The binder covered a surface of the target made of a short strand, the proline-rich loop after it, one face of a long helix and a nearby second loop. The target was a RusA family crossover junction endodeoxyribonuclease from Candidatus Tectomicrobia, and the binder was a 64-residue minibinder. All structures and outcomes here were computed, not measured.

Target sequence: MEQSEKTASPVEQLDLVLPLPPSINHQYATVQGRRVLSRTGREFKALVAEEVSNWLEHHPLVDVTQFQRHYLALTITFYFKSVLRRDLDGGLKIAQDALCEALGVNDNLVVEIRLSKRVDRQYPRIAMHLTALAPGSVTLEEAGETCSISRIPEPRSGKRRRRRTPRSLEELAARHRWE

Starting binder: MNLKINMDNMTFEEAHELARRLAKDFFGKEVPPAPVQYEDYLRHYYKVDDRYYTITFERSKEEQ

Modelled complex:
């Protein structure tokens, strides 16, 4: 037990292996200013949903609800067949979106993302590692503040668009519609 | 191609090799897979020409 993480241990975690996502040029199409998921993009997301379900079936002790109730850290390693640069950054969004959709998780809970690129000609794939972080192990600080509402005394500028900036992550969660 | 194959009478090594041969025959070339393996389960994912394909091996479930 030579774990050196600051958290005692994650509340939950999962590891998935998936085929490489489509390249960014083949994930979405723009139609009249609107992005529409391509057939290949839809196939990839369906594949992720299937593999998440499959993984959970083979890991019955994992409590999937913990991913909905904690801040999350996501690590994605891309194993490309070659060193083509553009594939690294093109797969993050679709992979994260697909994983969060499959788990029923609000992606604003993801507070840490780590991307790595590797070359593996024999097994081109992505490996995704999602960790539900222990309570109190994460502090969301922006510019050294504890939360956005704890920053400088906000004079009521009055011109805040519609609803005000949320004051805490719990307030954010309460204001979003989700299950 | 989304194949499901019973592996009651094969090892994982045999399943990997069969998947390789079936994929080679289907695609007309060697195609490297993304493999996923659990107890009594093996799946190869393939991405070819912006399409996804699978070959899945499962053992029959024993009565619990």

Each trial altered the running best and was compared with it. Substitutions always refer to the binder.

Trial 1 combined P33R and Y52I. Loop residue P33 had rested on target Y123. Y52, in the fourth strand, had packed against target P19, E43, F44 and L47 and made hydrogen bonds with L20 and E43. The pair was flagged as probably far looser than the running best. No reliable pose emerged. Isoleucine lacks tyrosine's reach and hydroxyl, a plausible cause, although the arginine may have contributed.

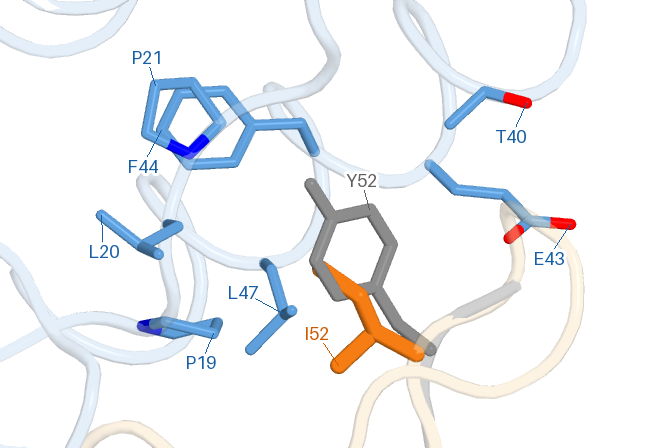
Y52I laid onto the earlier pose near target P19, L20, F44 and L47, with the old side chain gray, the new one orange and target residues blue. These views use one predicted model apiece and draw its polar contacts as dashes; only those that persist from model to model count as bonds in the text.

Trial 2 paired F12H, at a helix position with no steady target contact, with P33F, replacing the proline against target Y123. Predicted association was favored over the running best, and both were carried forward. H12 made no lasting contact, while F33 packed on Y123 and formed a backbone hydrogen bond with target Q122. Unlike proline, phenylalanine has a backbone NH to donate, which may explain the gain, though it was not tested alone. Binder D40 also gained a hydrogen bond to target H58, while binder Y38 lost one to target E51.

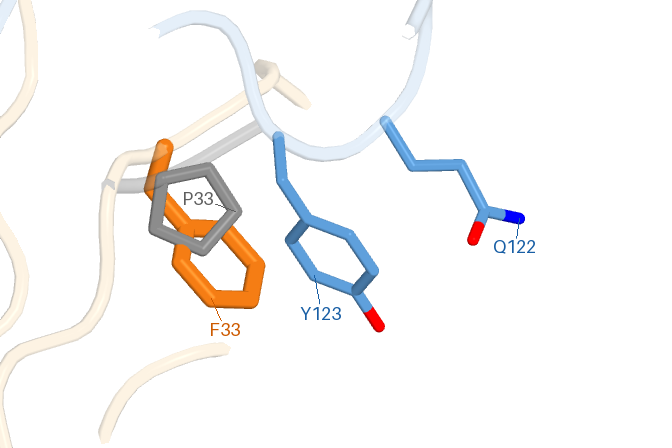
P33F beside target Q122 and Y123.

Trial 3 made Y41M and K47L in the third strand. Y41 had hydrogen-bonded to target N54 and packed on N54 and H58, and K47 had bonded to the backbone of target P21. Probably, these left the binder holding the target more tightly, and both were kept. M41 touched only H58, and the new leucine grazed target L20, P21 and T40. Elsewhere, binder A34 settled on target P19, binder D40 packed on H58, and binder R43 added a salt bridge to target E51. The benefit may have come from these neighboring adjustments.

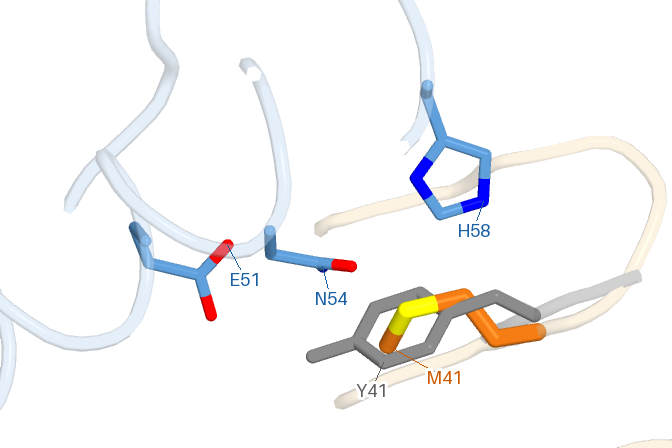
Y41M with target E51, N54 and H58.

Trial 4 introduced K24L in the helix and E58T in the fourth strand, where neither original residue had steadily touched the target. The variant was predicted to be roughly affinity-neutral and was not kept. The new residues also stayed clear of the interface, consistent with the lack of effect.

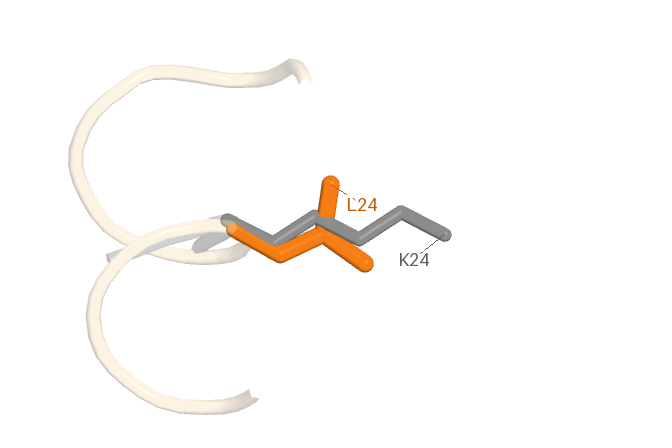
K24L, with no target residue close enough to be drawn.

Trial 5 combined K4N, P35M and D50P. K4 had no steady contact, P35 lay against target Y123, and loop residue D50 had hydrogen-bonded to target H26 and, through its backbone, to T40. The modelled interaction suffered greatly, and the binder could not be placed with confidence. Proline removes both the carboxylate and the backbone NH at position 50, which could have undone those bonds, but P35M was also a suspect.

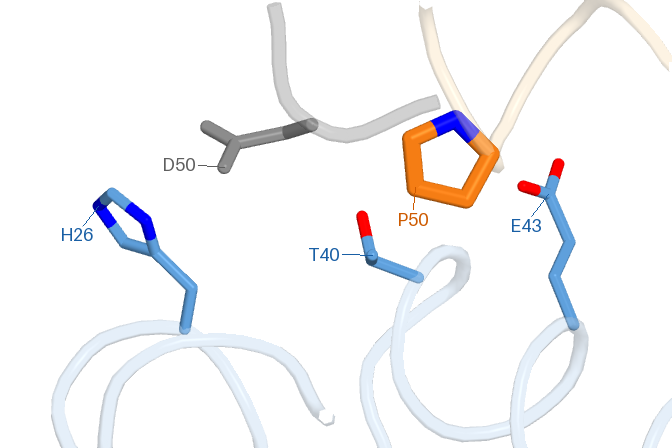
D50P laid onto the earlier pose, with target H26, T40 and E43.

Trial 6 tested P35R and R51K. P35 had packed on target Y123, while R51, in the fourth strand, had formed a salt bridge with target E43 and lain against the like-charged R39. This variant was flagged as probably much looser. R35 only brushed target V17, K51 hardly reached E43, and binder A34, V36 and D40 lost packing contacts. A flexible, charged chain seemed a poor replacement for proline against an aromatic ring, and the shorter lysine did not preserve the salt bridge.

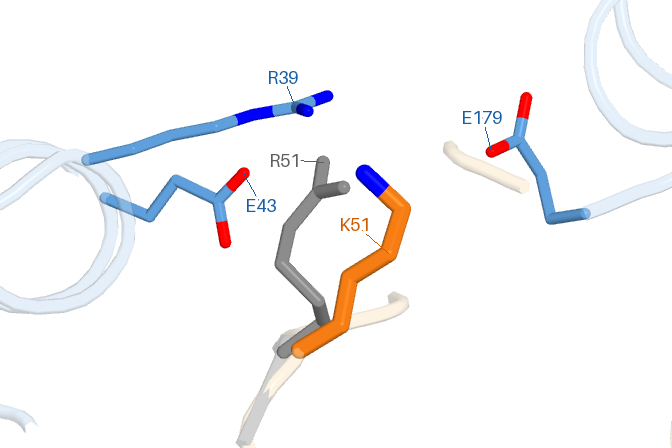
R51K with target R39, E43 and E179, the old binder laid onto the new pose.

Trial 7 made F33Y and Y38H. F33 had engaged target Q122 and Y123, and Y38, in the second strand, had packed on target N54, W55 and H58. Computed association was disfavored relative to the running best. Y33 kept the phenylalanine's contacts, but H38 reached only H58. The smaller, more polar ring at position 38 was therefore the likelier cause.

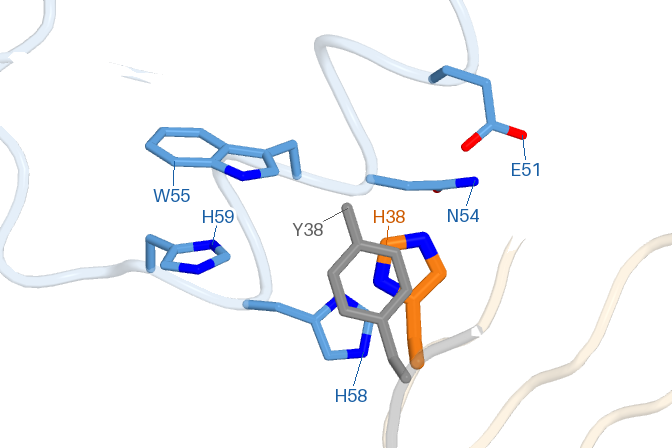
Y38H with target E51, N54, W55, H58 and H59.

Trial 8 combined Y45H and Y52K. Y45, in the third strand, had packed on target P19, L47 and E51 and hydrogen-bonded to E51. Y52 had sat among target P19, T40, E43, F44 and L47. Probably, the pair left the binder binding far less tightly. No dependable pose was found. Both tyrosines had covered the largely nonpolar patch around P19 and L47, which a small polar ring and a charged chain would be expected to suit poorly.

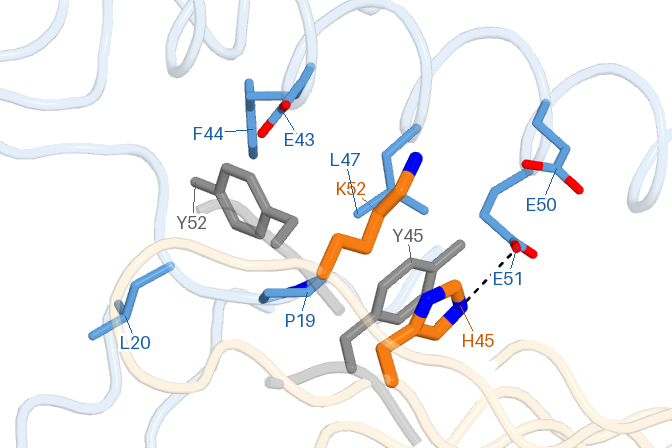
Y52K and Y45H with target P19, L20, E43, F44, L47, E50 and E51.

Trial 9 paired V36T with Y52V. V36, in the second strand, had packed on target V17 and E51, and Y52 had bridged the proline-rich loop and the helix. The change was predicted to reduce affinity sharply, and the placement became uncertain. Valine is nonpolar but was presumably too short to span that gap, while threonine added polarity to a packing position.

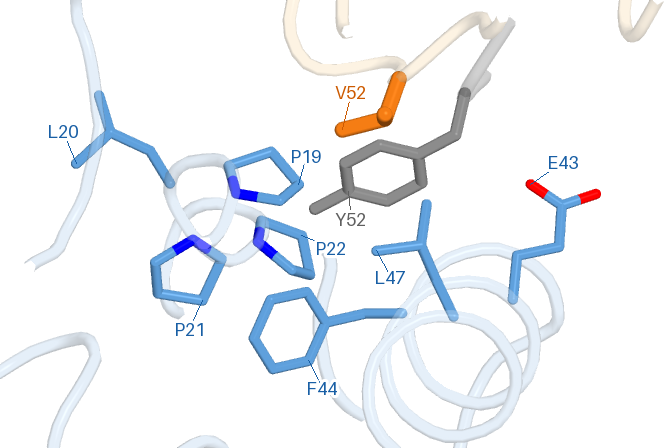
Y52V with target P19, L20, P21, P22, E43, F44 and L47.

Trial 10 introduced F33I and Y52Q, replacing the ring on target Y123 and the ring beside target F44. The predicted interaction suffered severely, with no credible pose. Glutamine can form hydrogen bonds but has no broad aromatic face, so polarity alone may not be enough at position 52. The simultaneous loss of F33 left that uncertain.

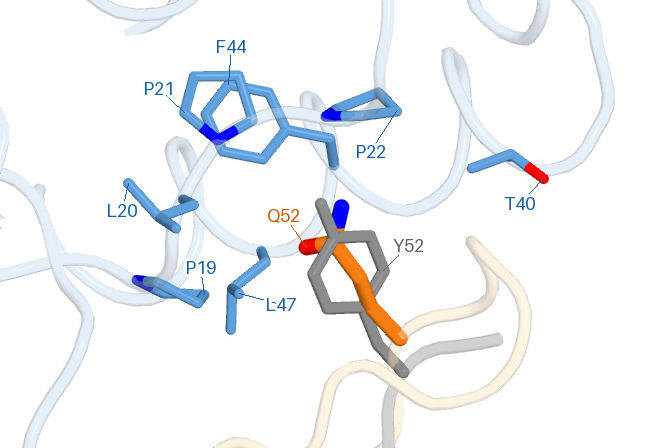
Y52Q with target P19, L20, P21, P22, T40, F44 and L47.

Trial 11 combined F33E, V36D and Y45H. The old residues had touched target Q122 and Y123, V17 and E51, and P19, L47 and E51, respectively. The variant was flagged as probably far looser. It had no well-defined pose. Two packing residues had become acids, and D36 would have faced the negative charge of target E51, although no single substitution could be blamed.

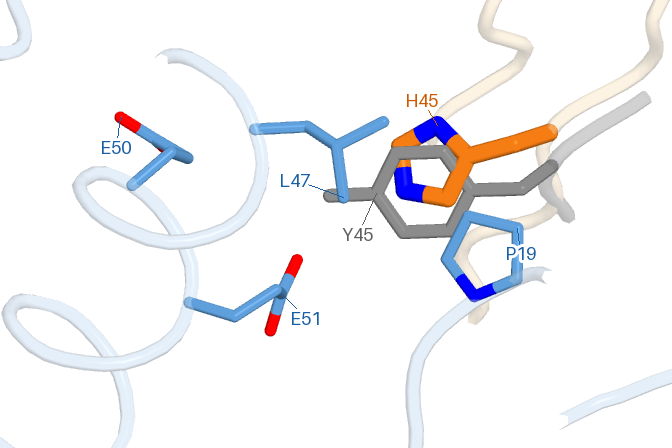
Y45H laid onto the earlier pose, with target P19, L47, E50 and E51.

Trial 12 made K4Q, F33V and Y45I. K4 had been off the interface, F33 against target Q122 and Y123, and Y45 against target P19, L47 and E51. Association was strongly disfavored in the prediction. Q4 remained uninvolved, V33 merely skimmed the Y123 loop, and I45 retained only P19. Binder M41 picked up target N54, apparently too little compensation. These branched side chains seemed to lack the reach of the rings they replaced.

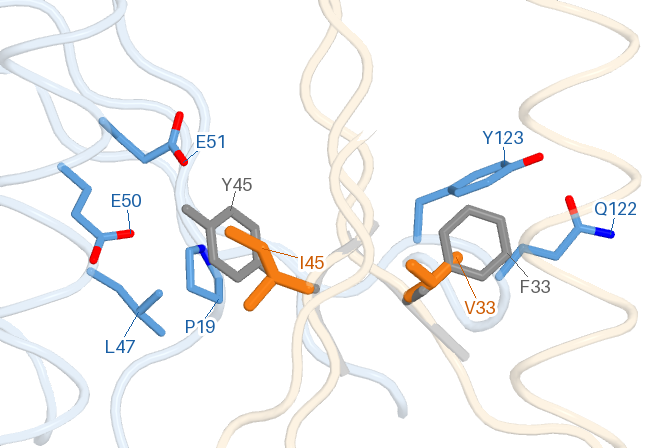
Y45I and F33V with target P19, L47, E50, E51, Q122 and Y123.

Trial 13 paired F33I with R43Y. F33 had bonded to target Q122 and packed on Y123, and R43, in the third strand, had formed salt bridges with target E50 and E51. Probably, this left the binder binding much more weakly. I33 scarcely touched the loop, and Y43 instead packed on and hydrogen-bonded to target N54. Binder Y38 gained a bond to target E51, but binder Y45 lost its packing there. Both the missing ring and the missing positive charge plausibly mattered.

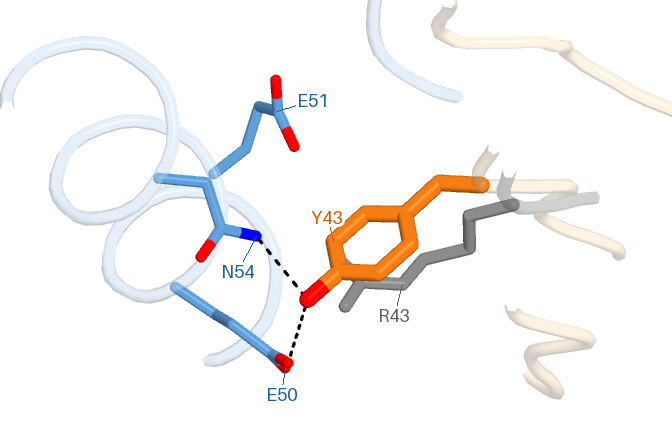
R43Y with target E50, E51 and N54.

Trial 14 combined K24L, P32G and E58T. Only loop residue P32 had steadily contacted the target, at K81 and P124. The variant was predicted to enhance affinity, and all three substitutions were carried forward. G32 lay lightly against target R121, Q122 and P124, while L24 and T58 stayed away. Because K24L and E58T together had been neutral in trial 4, P32G was the likely source. The contacts did not explain the gain, though glycine may have let the loop around F33 settle more easily.

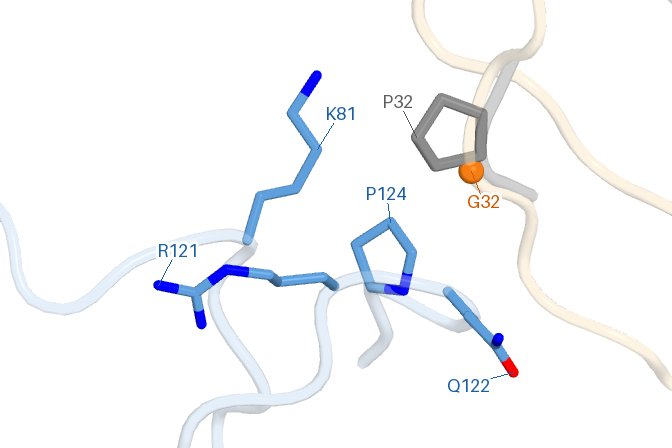
P32G with target K81, R121, Q122 and P124.

Trial 15 made Y38D and E39S. Y38 had packed on target N54, W55 and H58, whereas loop residue E39 had no steady contact. The computed interaction suffered heavily. D38 touched only H58, S39 made no lasting contact, the pose shifted, and binder V36 came away from target E51. As with histidine earlier, a smaller polar residue apparently could not cover this end of the helix.

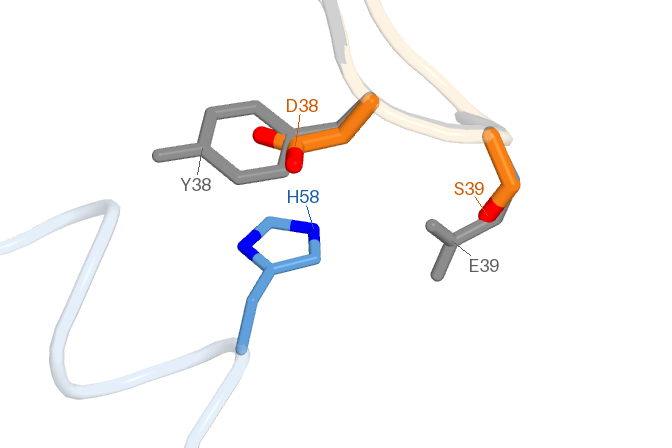
Y38D and E39S with target H58, the old binder laid onto the new pose.

The best design overall came from trial 14 and carried F12H, K24L, P32G, P33F, Y41M, K47L and E58T. Its predicted binding was far better than that of the starting design, and its interface was modelled with confidence.

Final binder: MNLKINMDNMTHEEAHELARRLALDFFGKEVGFAPVQYEDMLRHYYLVDDRYYTITFTRSKEEQ

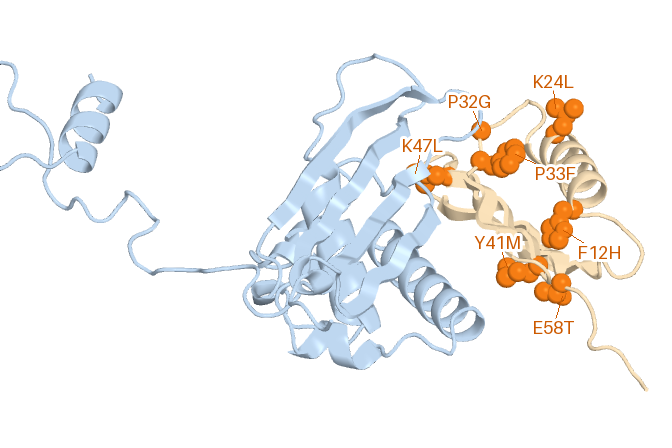
The final complex, with the target pale blue, the binder pale orange and side chains that differ from the start as orange spheres.

The predictions favored aromatic side chains spread along this surface. Binder Y52 and Y45 covered the patch around target P19 and L47, adding hydrogen bonds to the L20 backbone and to E51, respectively. Binder Y38 covered target N54, W55 and H58. At target Q122 and Y123, the favored arrangement was an aromatic residue at binder position 33, preceded by glycine, with compact, nonpolar P35 and V36 following. Among the polar contacts, the favored designs kept binder R43 facing target E50 and E51, D50 at target H26 and T40, and R51 near target R39.

The predictions argued against smaller aliphatic or polar replacements for the aromatic residues, above all Y52, and against charges at binder positions 33, 35, 36 and 38. Proline at position 50 and loss of the arginine at 43 or 51 also appeared only in disfavored variants. Because substitutions always came in groups, these preferences remained inferences.